Nanobody variants against alkyl hydroperoxide reductase E

The target was alkyl hydroperoxide reductase E from Actinomycetota: MTSSPAPGDPAPDFTLPDTHGTPTTLSDLRGTPVLVVFVPFAFSGTCTGELCALRDNIEDFETAGVRLLVISTDAVFTLKAWQAAEGYQFDLLSDFWPHGAVARQYGVLDEDAGHALRGSFLIDGDGIVRWSVVNPRGQARDLEDYRRAVEEI

The starting nanobody, numbered sequentially along its chain, was: QVQLVESGGGMVQPGGSLRLSCAASGFIISSYLMHWVRRAPGKGPEWVSTILPRGGNTYYADSVKGRFTISRDNAKNTLYLQMNSLKPEDTALYYCAKQVLRSRKIPIDGAYWGQGTQVTVSS

In silico complex, binder last:
């Protein structure tokens, strides 16, 4: 049984391909705070709404020095198409294979449905979780909660 | 016209101290994530330390924690690295770097940086 890392816990390390197939490893980002955002499905209305809010308010994260990494179980080419369609400036990473392995490490894989829950994890420059939220698939995350968390980083 | 000019390097004995400076022009240093990065002979770049915008939280590579301190003086637009208890393995060319937040690269590849200042720790 895997539970989500809590504030104060080390964030589980991972290496996942970006939309070009290039590996991104969390532990390579030390010094830089990272907001990891799991989403259930590329192209869904709720996921698109959440990421458009992040895209349209990117300055809130830029002024805090926070890098965004969005993770789903979609394949690389699906995420690439989604990124291009919506103009996301942040990275999308594929947790397609081994299927949902990183979502499982973070305690946010719905094992029955095969997609990630809406989990977000703010990780400081030492790789320690500072804030998190885990919502079910049907419940969008609130941009203001991100803003409050980022102000404390 | 972003420019970063490092200084303060030199030769020291093991256990010694140095303070590096990075004078920045063309941007306001406190608005950006700033790094110290080093490149030892024959090796690739190694992240050393980071200071965040505004709030000023700081982070260090495990190899330098407790020995090095990053800071900045916003009035002088200058970044500093205080290096204490220096070891031979700290010998490297040290760069300061301004992070471009939207870079898809790790901090070193997505940054503007200077020519560096040499630190040599030798008996």
């Amino acid at each position: 049984m895997t539970s989500s890392p809590a504030p104060g816990d080390p964030a589980p390390d991972f290496t996942l391909p970006d939309t070009h197939g290039t590996p991104t490893t969390l532990s390579d980002l030390r010094g830089t705070p990272v907001l990891v955002v799991f989403v259930p499905f590329a192209f869904s209305g709720t996921c698109t709404g959440e990421l458009c809010a992040l895209r349209d308010n990117i300055e809130d994260f830029e002024t805090a020095g926070v890098r965004l990494l969005v993770i789903s179980t979609d394949a690389v080419f699906t995420l690439k198409a989604w990124q291009a369609a919506e103009g996301y400036q942040f990275d999308l990473l594929s947790d397609f294979w081994p299927h949902g392995a990183v979502a499982r490490q973070y305690g946010v894989l719905d094992e029955d449905a095969g997609h990630a829950l809406r989990g977000s994890f703010l990780i400081d420059g030492d790789g320690i979780v500072r804030w998190s939220v885990v919502n079910p698939r049907g419940q969008a995350r609130d941009l203001e909660d991100y803003r409050r968390a980022v102000e404390e980083i | 016209q972003v420019q970063l000019v490092e200084s303060g390097g030199g030769m020291v004995q093991p256990g010694g101290s140095l303070r590096l400076s990075c004078a920045a022009s063309g941007f306001i240093i406190s608005s950006y994530l700033m790094h110290w990065v080093r490149r030892a002979p024959g090796k690739g770049p190694e992240w050393v330390s980071t200071i965040l915008p505004r709030g000023g939280n700081t982070y260090y590579a495990d190899s330098v924690k407790g020995r090095f301190t990053i800071s900045r003086d916003n009035a002088k637009n200058t970044l500093y690295l205080q290096m204490n208890s220096l070891k031979p393995e700290d010998t490297a060319l040290y760069y300061c770097a301004k992070q471009v937040l939207r870079s898809r690269k790790i901090p070193i590849d997505g940054a503007y940086w200077g020519q560096g200042t040499q630190v040599t720790v030798s008996s």

All structures and effects described here came from computation, and none was measured in an experiment.

The first design made the substitution Asn57Ser in CDR2 of the starting nanobody, which served as the initial baseline. Asn57 formed a hydrogen bond to the backbone of target Ile153. Predicted binding was essentially unchanged, and Asn57 was kept. Serine only grazed Ile153, which suggested that the hydrogen bond contributed little.

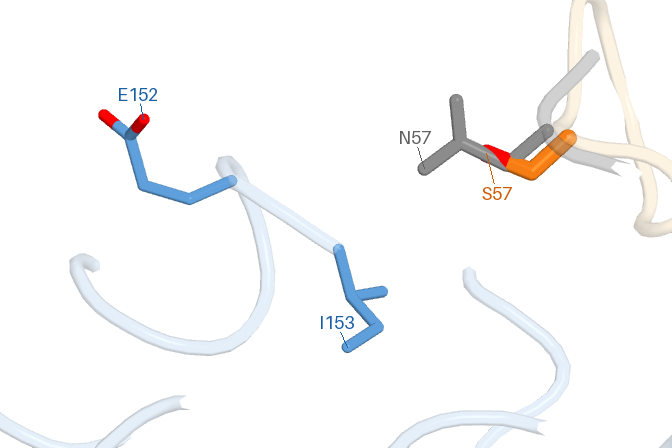
Asn57Ser near target Glu152 and Ile153, with the old side chain in gray, the new one in orange and target residues in blue. These views use one predicted model apiece and draw its polar contacts as dashes; the text goes by what most predictions agree on, which may be fewer bonds.

Leu101Asn changed a CDR3 residue that lay against target Glu62, in a helix, and Gly65 just beyond it. The design came out far behind the baseline in the prediction. It had no reliable pose from which to read new contacts. Asparagine is close to leucine in size, so the loss of nonpolar surface was the likely cause.

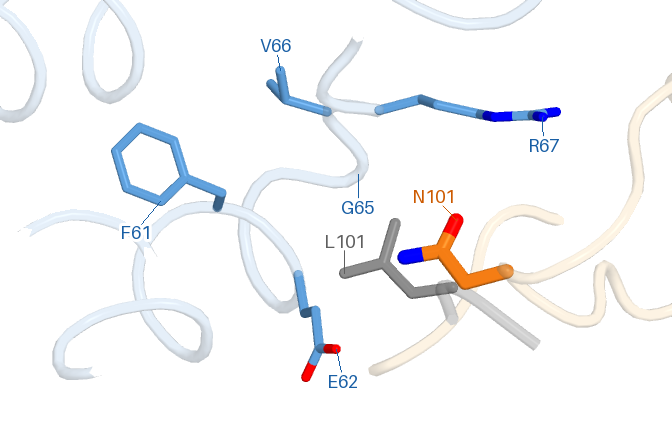
Leu101Asn with target Phe61, Glu62, Gly65, Val66 and Arg67.

Ser103Lys, also in CDR3, replaced a serine that brushed target Arg67. It came out about level in the prediction and was not adopted. The lysine formed a salt bridge with target Glu62 and rested on Gln89, and binder Leu101 gained contact with target Arg67. However, the salt bridge from binder Lys65 to target Asp126 disappeared, so gains and losses may have cancelled.

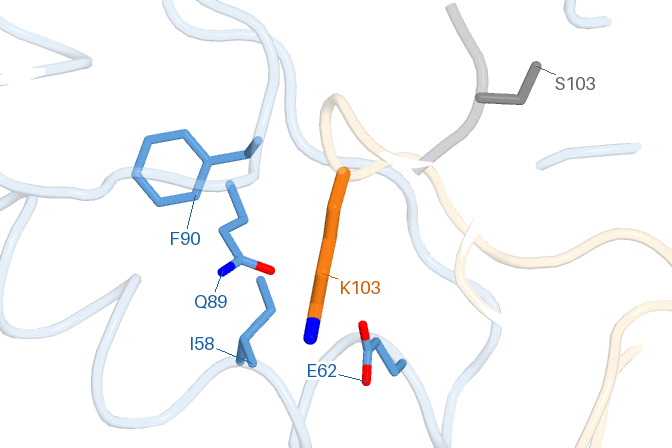
Ser103Lys with target Ile58, Glu62, Gln89 and Phe90.

Lys105Gly removed a CDR3 side chain at a position in slight contact with target Arg67. Predicted binding was improved, and this design became the baseline. Gly105 only skimmed target Asp91, so new contacts did not explain the gain. Glycine may have let the loop bend more favorably, or relieved repulsion between the lysine and Arg67.

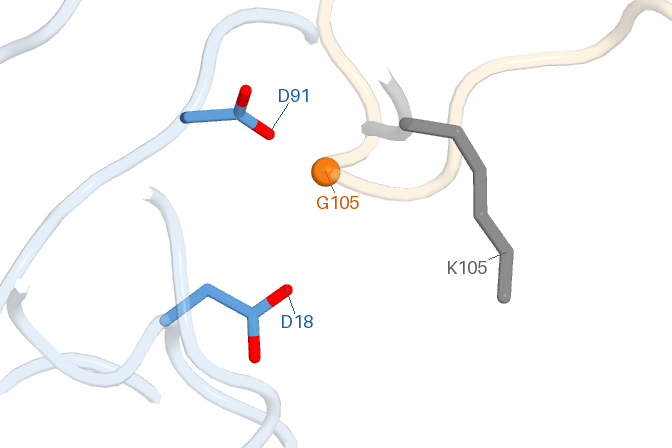
Lys105Gly with target Asp18 and Asp91.

In CDR2, Pro53Asn altered a residue that sat against target Ala64 and Gly65, where the helix ends. The substitution was predicted to diminish binding sharply, and the complex could not be modelled with confidence. Proline probably both shaped the loop and offered a compact nonpolar surface to these small residues, roles that a flexible, polar asparagine would fill poorly.

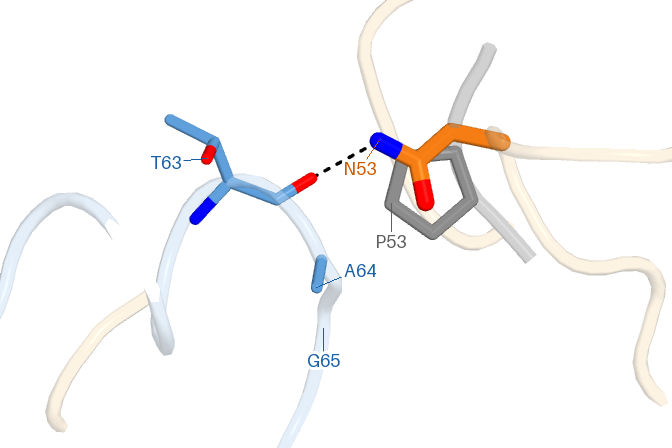
Pro53Asn with target Thr63, Ala64 and Gly65.

The next design carried Thr50Tyr, at a CDR2 position that rested on Gly31 in a target loop. Predicted binding was greatly reduced, with no dependable pose. Glycine lets a partner approach its backbone closely, and the space that held threonine may have been too tight for an aromatic ring.

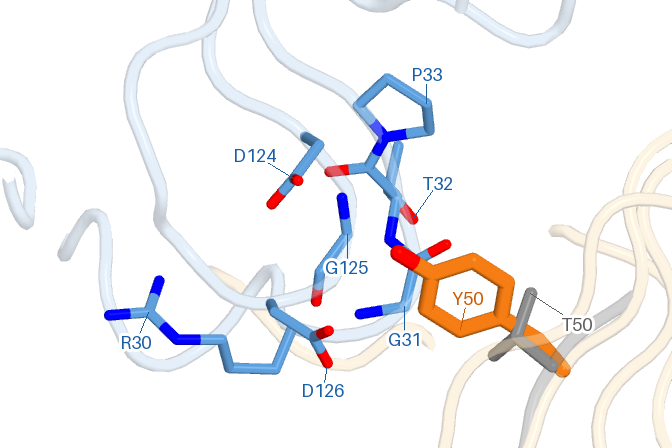
Thr50Tyr with target Arg30 to Pro33 and Asp124 to Asp126.

Thr50His placed a histidine at the same contact between threonine and target Gly31. This design fell far behind in the prediction and likewise could not be placed reliably. The two results together suggested that the site needed a small side chain, perhaps specifically the branched shape of threonine.

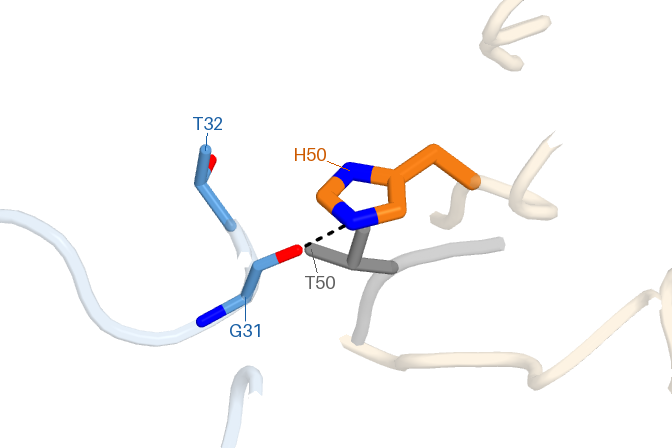
Thr50His beside target Gly31 and Thr32.

Ser103Leu changed the CDR3 serine, which in the current baseline lightly touched target Asp91. Predicted binding was reduced, and serine stayed. The leucine packed against target Ile58 and Arg67, and binder Arg54 gained contact with target Ala64, so the contacts alone did not account for the loss. As with lysine here, a larger side chain touched more of the target without a predicted benefit, possibly because the loop had to adjust around it.

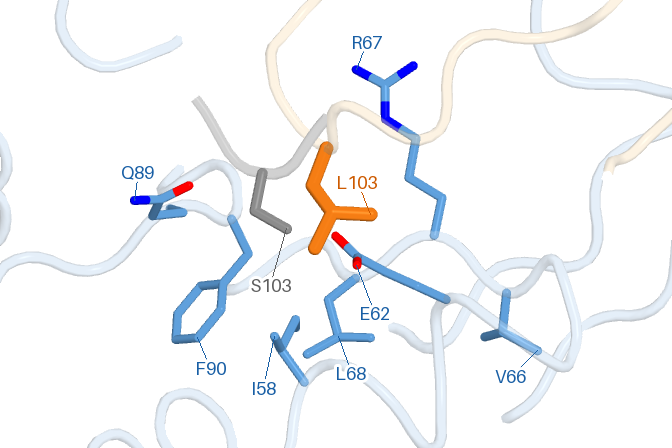
Ser103Leu among target residues including Ile58, Glu62, Arg67 and Gln89.

Further along CDR3, Ile106Lys replaced an isoleucine that had no consistent target contact in the baseline, although it had touched target Leu29 in the starting model. The substitution was predicted to boost binding and was carried forward with Gly105. Lys106 lay against target Asp28. A long, positively charged side chain plausibly suited this acidic spot better than a hydrophobic one, though no salt bridge was seen.

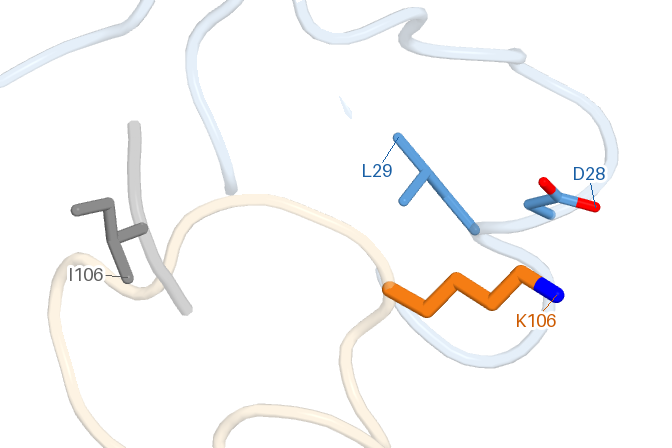
Ile106Lys beside target Asp28 and Leu29.

Leu101Lys was made on this new baseline, in which the CDR3 leucine had only a glancing contact with target Glu62. Predicted binding dropped steeply, and no trustworthy pose emerged. A nearby glutamate was apparently not enough to make a positive charge useful. Together with Leu101Asn, this pointed to a need for a hydrophobic side chain, either to cover the target or to support the loop.

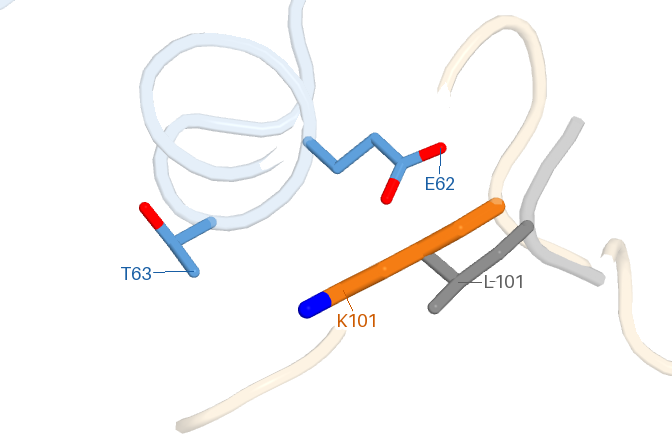
Leu101Lys beside target Glu62 and Thr63.

Gly55Thr added a side chain at a CDR2 position with no persistent contact to the target. The design came out far behind in the prediction, and its placement was uncertain. Direct contacts offered no explanation. Glycine can adopt backbone angles that are difficult for a branched residue such as threonine, so the substitution may have distorted the CDR2 turn.

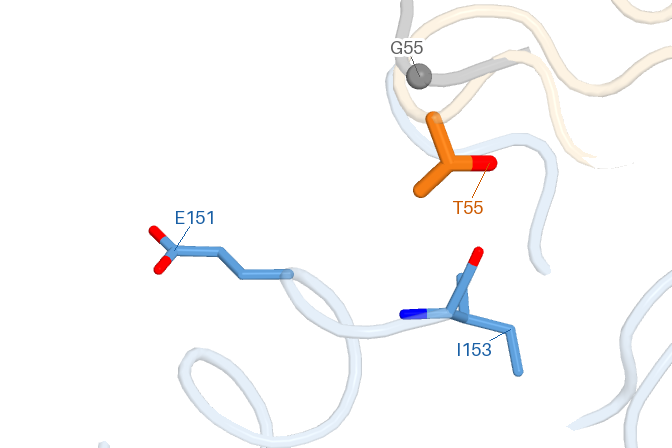
Gly55Thr with target Glu151 and Ile153.

Tyr59Phe removed the hydroxyl from a CDR2 tyrosine that spanned target Gly31 and the loop of Asp124, Gly125 and Asp126. Predicted binding was reduced. Phenylalanine still covered that loop but no longer packed against Gly31, and binder Arg104 lost its contact with target His20. The hydroxyl probably helped seat the ring between the two target loops.

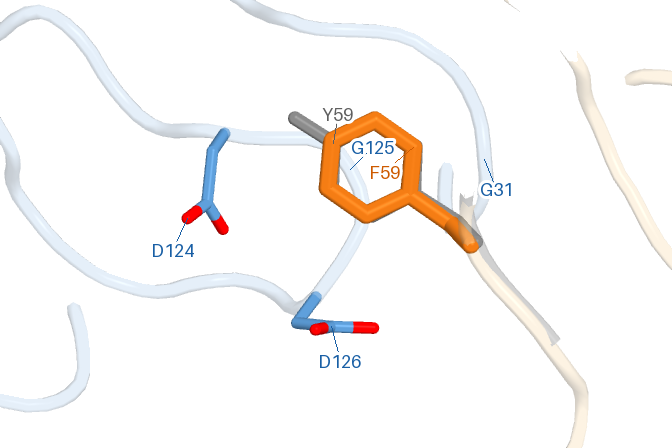
Tyr59Phe with target Gly31, Asp124, Gly125 and Asp126.

Gly105Ser revisited the CDR3 glycine, whose backbone by now formed a hydrogen bond with target Arg67. This design came out behind the baseline in the prediction. Serine kept the same hydrogen bond, leaving the difference unexplained by contacts. Since glycine had outperformed both a long charged residue and a small neutral one, backbone freedom or limited room seemed a better explanation than charge alone.

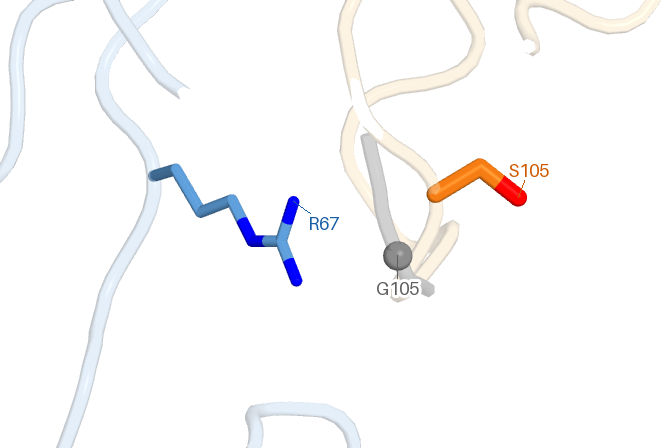
Gly105Ser beside target Arg67.

With Tyr59Val, a short branched side chain took the place of the ring that covered target Gly31 and Asp124 to Asp126. The substitution was predicted to diminish binding severely, and no convincing complex was obtained. The loss was larger than with phenylalanine, suggesting that the broad aromatic ring supplied most of the contribution here and the hydroxyl added to it.

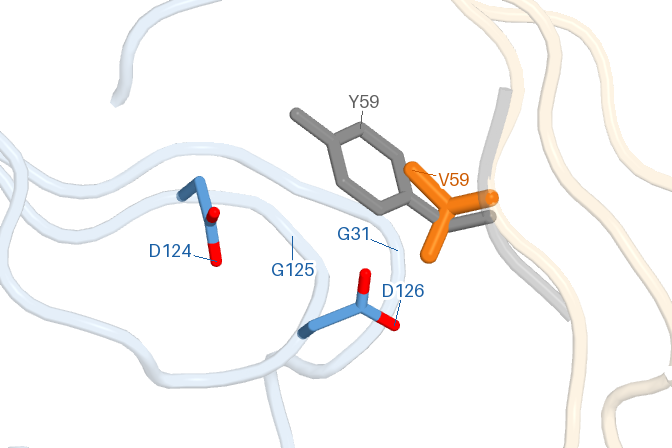
Tyr59Val with target Gly31 and Asp124 to Asp126.

Arg104Tyr changed a CDR3 arginine that formed a salt bridge with target Asp18, leaned on His20 and hydrogen-bonded to Thr22. Predicted binding was reduced, so arginine was retained. Tyrosine lay against Asp18 and His20 but made neither the salt bridge nor the hydrogen bond. Packing alone apparently could not replace the charge and hydrogen-bond donors of arginine on this polar patch.

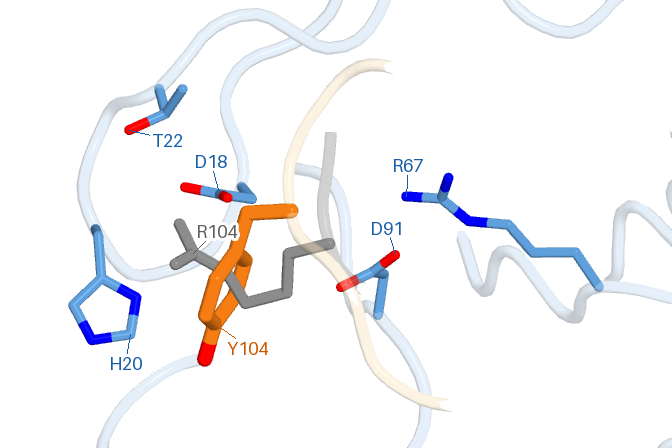
Arg104Tyr with target Asp18, His20, Thr22, Arg67 and Asp91.

In CDR1, His35Asn replaced a histidine in marginal contact with target Thr32. The design came out ahead in the prediction and became the baseline. Asn35 had no stable target contact of its own, but binder Ser103 gained a backbone hydrogen bond to target Arg67. The benefit was probably indirect, with the smaller residue letting CDR3 settle better against the target.

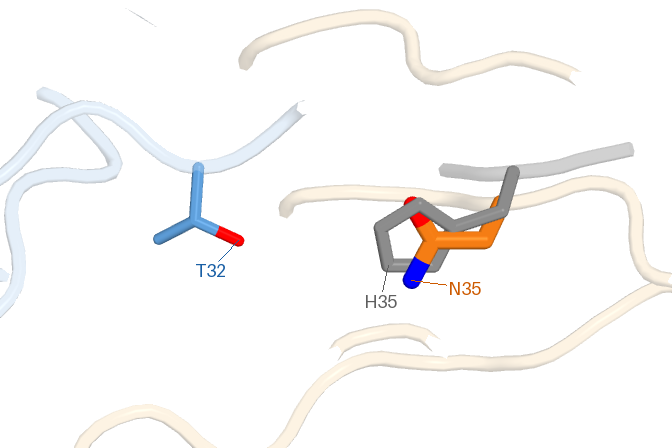
His35Asn near target Thr32.

Arg54Phe exchanged a CDR2 arginine that just reached target Thr63 and Ala64. Predicted binding was much reduced, no reliable pose was found, and the baseline stood. Such light contacts did not explain so large an effect. A hydrophobic ring may have disturbed the loop next to binder Pro53, or the positive charge may have mattered near this acidic surface.

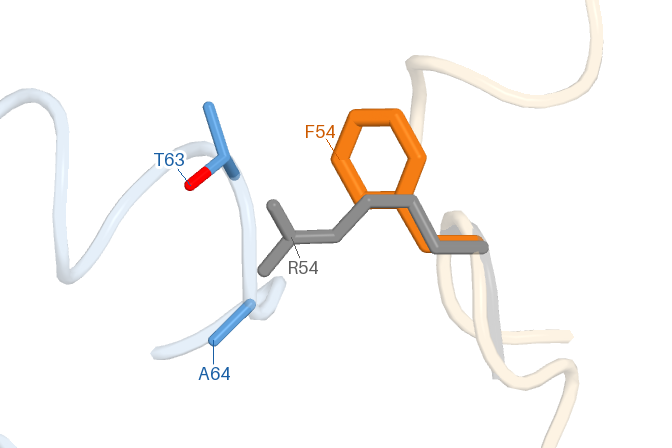
Arg54Phe beside target Thr63 and Ala64.

The best design overall was His35Asn+Lys105Gly+Ile106Lys. It came out far ahead of the starting nanobody in the prediction, and its interface was modelled with moderate confidence.

Its sequence was: QVQLVESGGGMVQPGGSLRLSCAASGFIISSYLMNWVRRAPGKGPEWVSTILPRGGNTYYADSVKGRFTISRDNAKNTLYLQMNSLKPEDTALYYCAKQVLRSRGKPIDGAYWGQGTQVTVSS

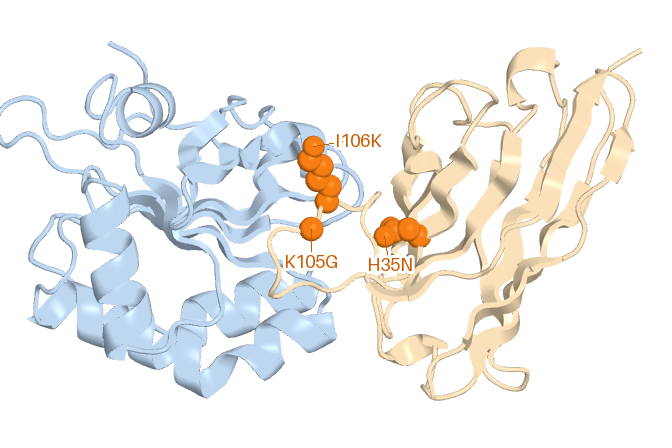
The whole final complex, with the target in pale blue, the binder in pale orange and the His35Asn+Lys105Gly+Ile106Lys positions as orange spheres.

Taken together, the predictions favored a binder that fitted closely over the target's glycine-containing loops. That meant a small threonine at binder position 50 against target Gly31, proline at 53 and a hydrophobic leucine at 101 around the helix end and Gly65, and tyrosine at 59 across Gly31 and Asp124 to Asp126. Binder Leu33, Trp47 and Leu52 added packing along target Arg30 to Pro33, but were never varied.

Around this core, the predictions favored basic side chains facing target acids, with Arg104 at target Asp18 and Lys106 beside target Asp28. Salt bridges from binder Arg102 to target Glu62 and from binder Lys65 to target Asp126 fitted that pattern, although neither binder residue was substituted. Positions with little side-chain contact also mattered, probably through loop shape. The preferred binder residues were Asn35, Arg54, Gly55 and Gly105, with the backbones of Ser103 and Gly105 hydrogen-bonding to target Arg67.

The predictions argued against rings at binder position 50, polar or charged residues at 101, trimming Tyr59, giving up Pro53, replacing Arg54 or Arg104 with aromatics, and adding side chains at 55 or 105. Enlarging position 103 for extra contacts brought no predicted gain with lysine and a loss with leucine.